# Design review: a minibinder for [ribosomal protein bS18]-alanine N-acetyltransferase

Target sequence, from Bacillales: MVLDDIDEVLLIERDAFTTPWEREAFETELTKNQFACYYVVVVDGKVVGYCGLWKVVDEAQITNVAVASEYRGQSYGESLMRYVMEWLKALGVVSLSLEVRVSNTPAQSLYQKLGFRKAGIRKNYYADNQEDAWVMWVKLNDNDTSN

Starting minibinder, 87 residues: LITFTPAVEAAVSPDDRRLILAMLEEILASPDGRINIGEKSQKGSLLLVSFRLVSAEDGRAYRRWAIGRVRDGRVRIEAVIMAPIPN

Computed backbone of the complex, before any changes:
């Protein structure tokens, strides 16, 4: 992701979330957060998804993952996550984590397919409805590719 | 025992710094390094603490990392990064 991508990313953000990030949040991550890494999926010259994460030494945590609603169900989210996970592995990252709503069964199933495991629960994590989050983790230094 | 660098003090409001300090003290006192409110990880002198905090400035919940260094039993927080929690 570069600064010129942010306009298209904001369209996805506003479509995907009821409390979207503002432009300034993405600009801060790209220009002022030395630990931030942000990726986009481009289809036919159009940004259709993005993934953000924070990385320190050999640990990473997903901040945001979104796909434009018209492109959902086409495995772009899975492909983006697999690309990011392989890139982090090549950088020597050994663990990747995220939080997901306990009610979000589709996202949990995707992350389990990618090798994430439930590591715990954060109670009342989401402020809008006081929903708990699953904390999910994957080890990137194991042999998770078919060889 | 926990301090903030001038860069962090310039970037984070006094009210939020008090909330962050209280959170860091609770997480760092945990013997298992994992608790309901956050996690800690240390690699050599580098300390990473991950937690959720509601900002006193806007009342919104944020995912936060505090990154610091441990030296002679002292913790100096050199960066605090935050993002709204995604839905």

## The site

The binder meets an aromatic patch formed by target Trp21, Phe35 and Trp54. It also reaches the target's acidic Asp58 and Glu59 and the stretch from Arg122 to Tyr126, while its tail lies against target Phe17 and Asn64.

All structures and binding outcomes here are computed predictions, not measurements. Each mutant is compared with the parent sequence, meaning the best design so far.

## The Arg122 edge and the aromatic patch

The first mutant combines R34M and G38Q. Binder Arg34, in a loop, has no lasting contact, and Gly38, on strand 2, grazes target Arg122. Should these edits be made, recognition of the target is predicted to deteriorate. The mutant cannot be placed reliably, so its contacts offer no explanation, and neither edit is kept.

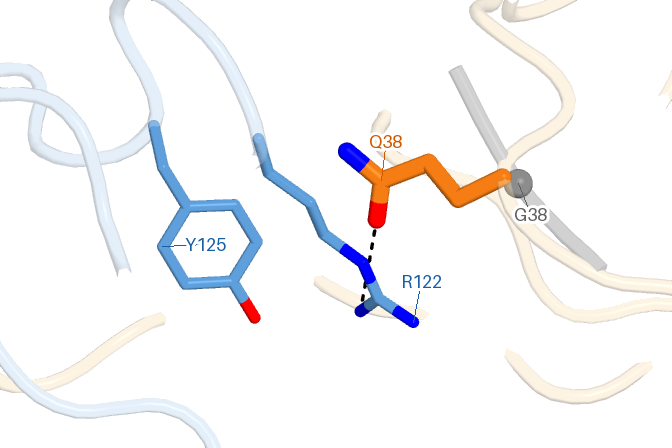
G38Q beside target Arg122 and Tyr125, with the old side chain gray, the new one orange and target residues blue. Only one of the repeated predictions is pictured each time, with dashes for its possible hydrogen bonds; the discussion ignores those that don't recur across predictions.

L46K and A83L come together. Binder Leu46, on strand 3, brushes target Val56 and Val57, while Ala83, on strand 5, sits against target Trp21 and Trp54. Following these edits, the modelled complex is less stable, and its arrangement is uncertain. Leucine may crowd the tryptophans, though the lysine could also be responsible.

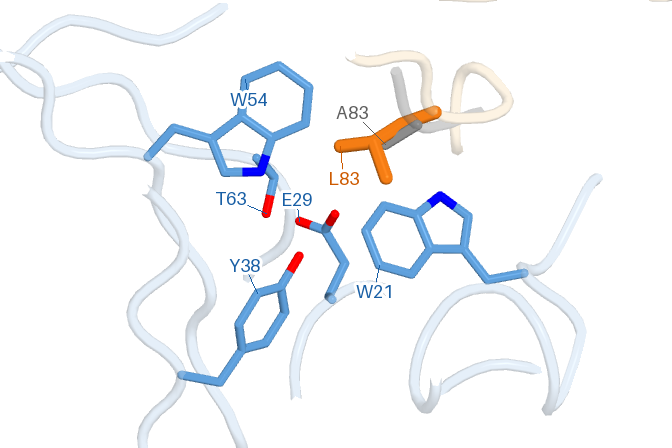
A83L with target Trp21, Glu29, Tyr38, Trp54 and Thr63.

N36R replaces a loop asparagine that rests on target Lys123 and hydrogen-bonds to its backbone. For this binder, the edit is predicted to be about neutral, and it is not retained. Arginine only skims target Ile121 through Lys123. New packing of binder Ile35 on target Ala119 and binder Trp65 on target Ala60 may offset the lost bond.

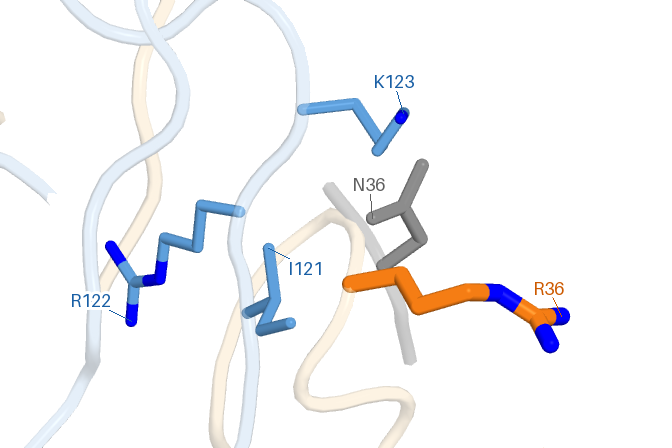
N36R with target Ile121, Arg122 and Lys123.

M82A shortens a strand 5 residue in light contact with target Glu29 and Trp54. Our model estimates that it boosts binding, and it enters the parent sequence. Alanine keeps those faint contacts, while binder Trp65 gains packing on target Ala60 and binder Ala79 on target Phe35. Removing bulk may let the sheet settle closer.

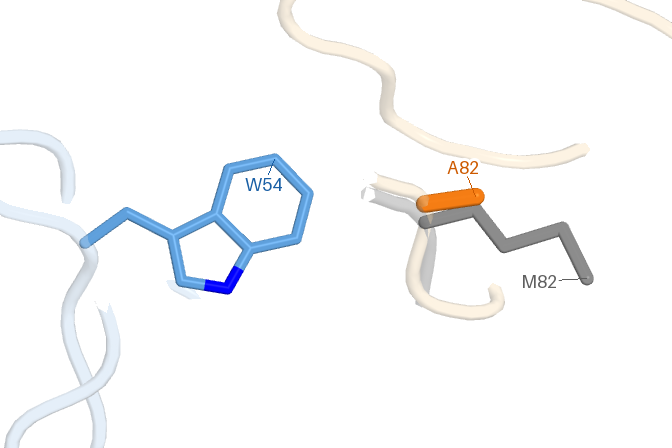
M82A beside target Trp54.

N36L alters the asparagine that, in this parent sequence, only grazes target Ile121 through Lys123. The edit seems binding-neutral in the prediction and is set aside. Leucine lightly touches target Ile121 and Arg122. Together with N36R, this suggests a tolerant position.

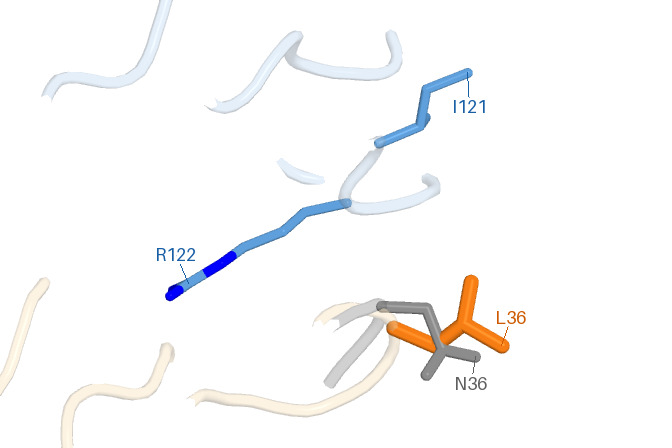
N36L with target Ile121 and Arg122.

E39T replaces the strand 2 glutamate that forms a salt bridge with target Arg122. The modelled interface is plausibly as stable as before, and Glu39 stays. Threonine scarcely reaches that arginine, and binder Ile35 gains contact with target Ala119. The bridge may contribute little, or the packing may compensate.

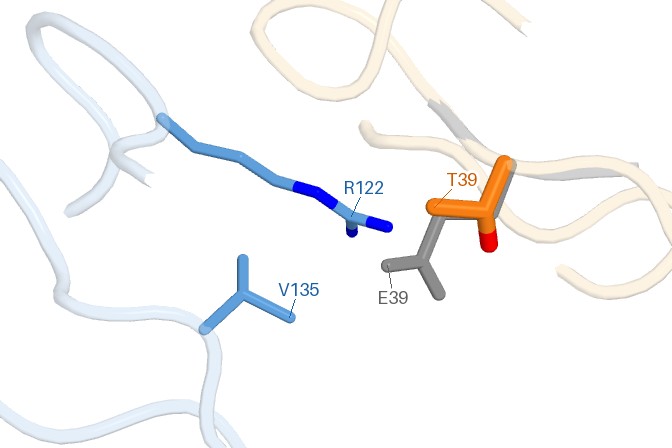
E39T with target Arg122 and Val135.

## Trp21, Glu59 and the binder's tail

P84D changes a strand 5 proline that lies against target Trp21 and hydrogen-bonds to it through the backbone. Should it be made, predicted recognition will deteriorate sharply. No dependable bound arrangement emerges. Proline probably supplies both a restrained backbone and a nonpolar face for the indole ring, and aspartate offers neither.

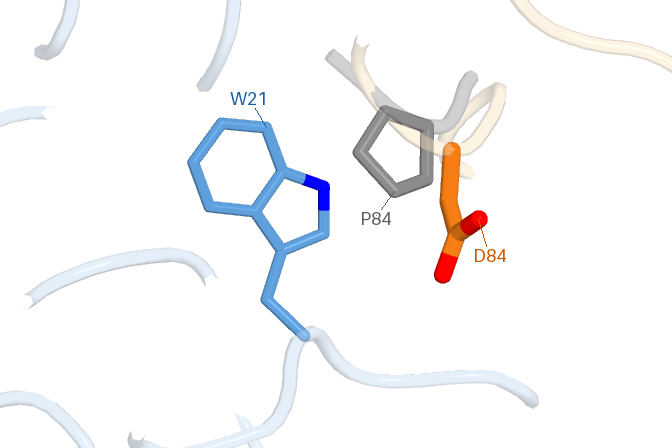
P84D beside target Trp21.

S41D and S55D alter strands 2 and 3. Binder Ser41 hydrogen-bonds to target Glu59, whereas Ser55 has no regular partner. Following these edits, the computed complex is far less stable, with no clear placement of the binder. Repulsion between binder Asp41 and target Glu59 is a likely cause, but neither edit is tested alone.

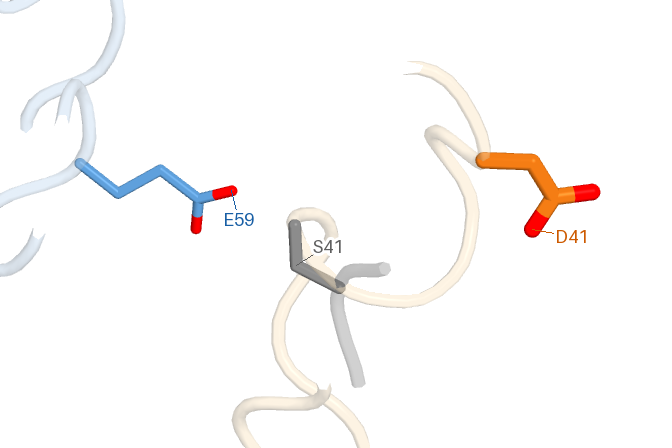
S41D, overlaid on the parent sequence's pose, beside target Glu59.

I81T changes a strand 5 residue nestled against target Asn33, Phe35 and Trp54. For this binder, it helps predicted binding and is carried forward. Threonine retains both aromatic partners and loses Asn33, so the contacts do not explain the gain.

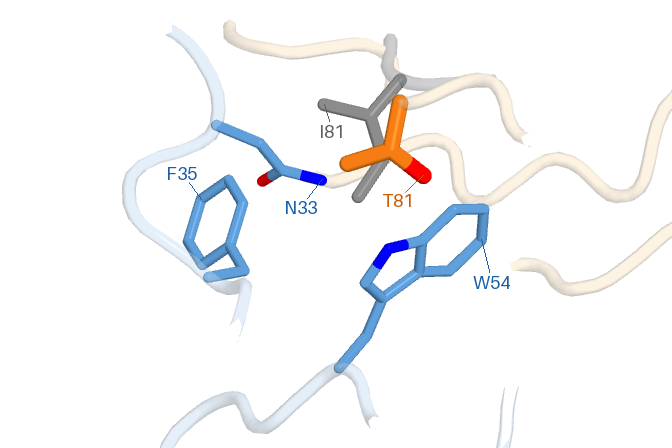
I81T with target Asn33, Phe35 and Trp54.

The next mutant pairs the reversal T81I with P86N. Binder Thr81 contacts target Phe35 and Trp54, and Pro86, in the tail, rests on target Phe17 and Asn64. Our model estimates that the pair boosts binding, and both edits are kept. Ile81 regains target Asn33, while Asn86 hydrogen-bonds to target Glu13 and Asn64 and lies against Phe17 and Trp21. Only P86N separates this mutant from the lower-ranked design preceding I81T, which suggests that the new polar contacts are useful.

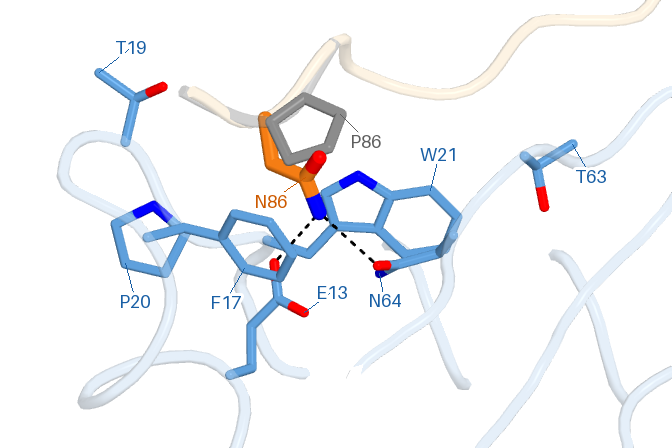
P86N among target Glu13, Phe17, Trp21 and Asn64.

## The tyrosine loop and the central sheet

R52D and I85M are made together. Binder Arg52, on strand 3, leans on target Tyr125 and hydrogen-bonds to its backbone, while Ile85, in the tail, contacts target Tyr125 and Tyr126. In the prediction, the pair seems to hurt binding badly and leaves the binder's position unresolved. Aspartate cannot replace arginine's reach or hydrogen-bond donation, though methionine may share the blame.

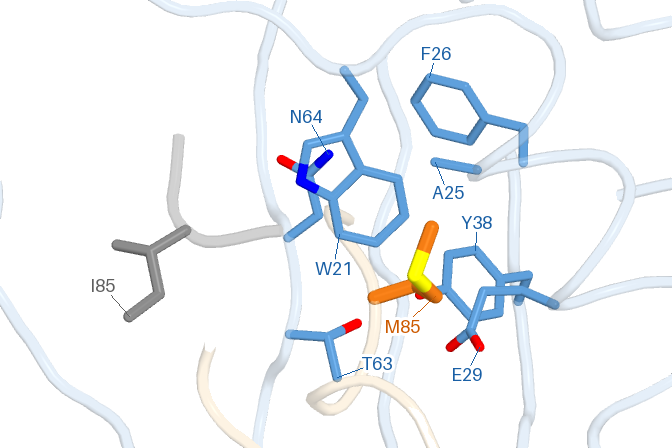
I85M, overlaid on the parent sequence's pose, with target residues including Trp21, Phe26 and Tyr38.

K43H and A79H affect strands 2 and 5. Binder Lys43 forms a salt bridge with target Asp58, and Ala79 touches target Phe35. The modelled interface is plausibly more stable, so both edits join the parent sequence. His43 lies against target Val57 and Glu59 and hydrogen-bonds to the latter, while His79 stays on target Phe35. Either ring could improve the fit, and their contributions cannot be separated.

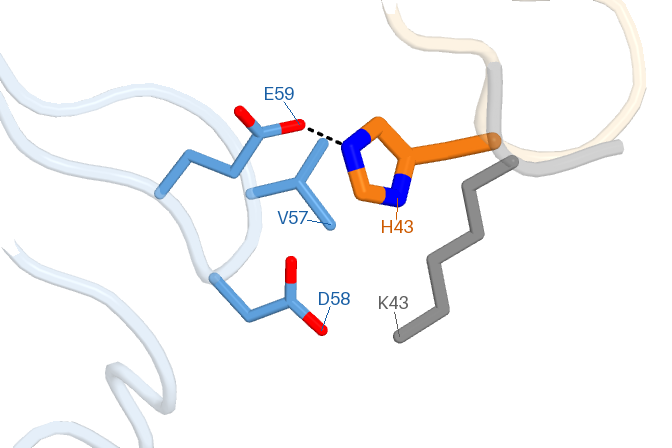
K43H with target Val57, Asp58 and Glu59.

R60Q accompanies A83G. Binder Arg60, on strand 4, contacts target Thr19 and hydrogen-bonds to the backbone of Thr19 and Pro20. Binder Ala83 meets target Trp21 and Trp54. Should these edits be made, recognition is expected to deteriorate. Gln60 has no lasting partner, and Gly83 only brushes target Trp54. Binder Asn36 also lets go of target Lys123, and binder Arg63 loses its bond to target Tyr125. Either shortened side chain could loosen the fit.

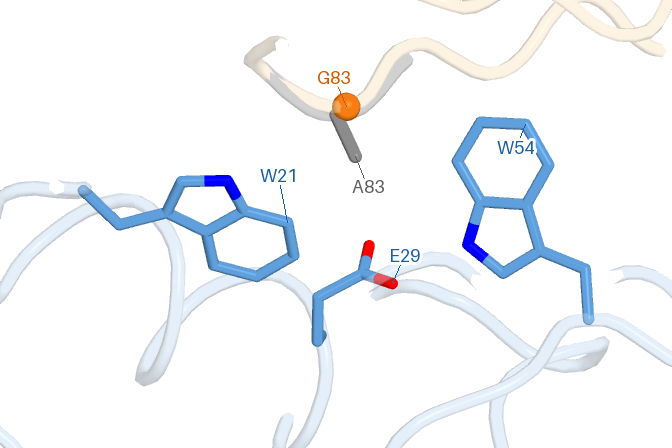
A83G with target Trp21, Glu29 and Trp54.

S50K and R52K both lie on strand 3. Binder Ser50 hydrogen-bonds to target Gln61, and Arg52 engages target Tyr125. Following these edits, the predicted complex is more stable, and both are adopted. Lys50 forms a salt bridge with target Glu59. Lys52 preserves the Tyr125 contacts and adds a bond to the backbone of target Asn124. Together these gains apparently outweigh binder Asn36 losing its hold on target Lys123.

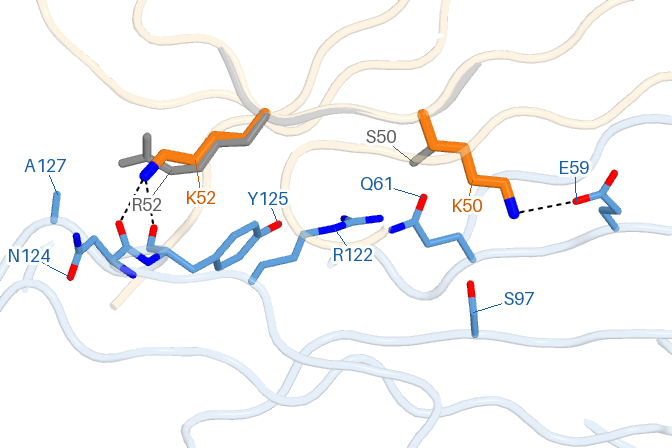
S50K and R52K with target residues including Glu59, Gln61, Asn124 and Tyr125.

L48P replaces a strand 3 leucine resting on target Val56 and Glu59. For this binder, it severely hinders predicted binding. Proline keeps those partners, and binder Leu46 and Ile67 gain packing on target Val56. However, binder Ile35 and Glu39 lose their bonds to target Arg122, as does binder Ser41 to target Glu59. Lacking a backbone NH, proline probably distorts the sheet.

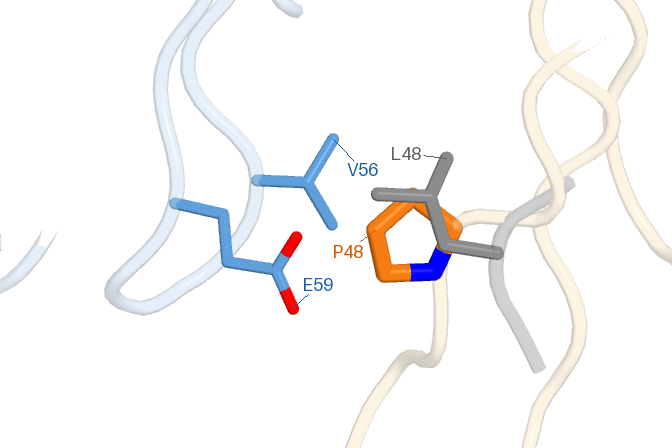
L48P with target Val56 and Glu59.

## The binder's flanking loops

N86I changes the tail asparagine that bonds to target Glu13 and Asn64 and touches Phe17 and Trp21. Our model estimates that it greatly diminishes binding. Isoleucine packs in the same area but makes neither hydrogen bond. Binder Arg60 also loses its bonds to target Thr19 and Pro20, and binder Arg63 its bond to target Tyr125. Asparagine outranks both proline and isoleucine, probably because it satisfies the polar groups here.

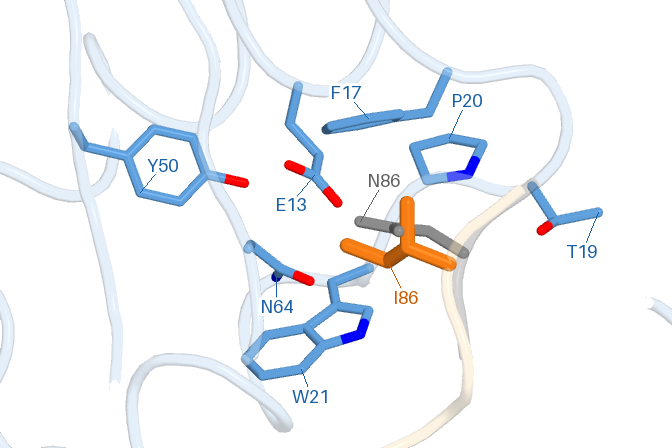
N86I among target Glu13, Phe17, Trp21 and Asn64.

I37D alters a loop residue with no persistent target contact. The edit seems to help binding in the model and is kept. Aspartate just reaches target Arg122. Binder Asn36 replaces Ile35 in making a backbone hydrogen bond to that arginine, packs against it, and bonds to the backbone of target Lys123. Charge attraction may help reposition the loop.

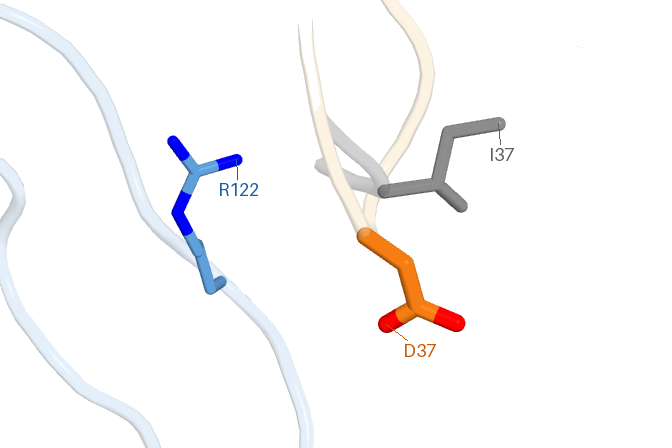
I37D beside target Arg122.

## The whole interface

The best design carries I37D, K43H, S50K, R52K, A79H, M82A and P86N. It ranks far above the start in predicted binding, and its interface is modelled with confidence.

Its sequence: LITFTPAVEAAVSPDDRRLILAMLEEILASPDGRINDGEKSQHGSLLLVKFKLVSAEDGRAYRRWAIGRVRDGRVRIEHVIAAPINN

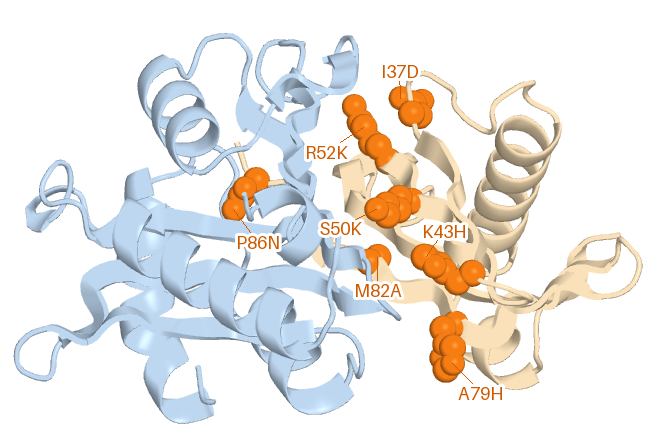
The final complex, with the target pale blue, the binder pale orange and side chains that differ from the start as orange spheres.

The predictions favor close packing on the target's aromatic patch, with a small Ala83 and a rigid Pro84 in the binder, and alanine over methionine at 82. Position 81 accepts isoleucine or threonine. Binder Trp65 spans target Trp54 and Gln61, and binder Arg63 pairs with target Glu99, though neither is varied. Binder Ile85 covers target Tyr125 and Tyr126.

Around this core, the favored designs have matching polar groups: Ser41, His43 and Lys50 facing target Glu59, a long hydrogen-bond donor at 52 for the backbone of target Tyr125, Asp37 near target Arg122, and Asn86 for target Glu13 and Asn64. Binder positions 36 and 39 appear tolerant.

The predictions argue against proline at binder position 48, aspartate at 84 and isoleucine at 86. On the weaker evidence of paired edits, they also discourage aspartate at 41 or 52, and either leucine or glycine at 83.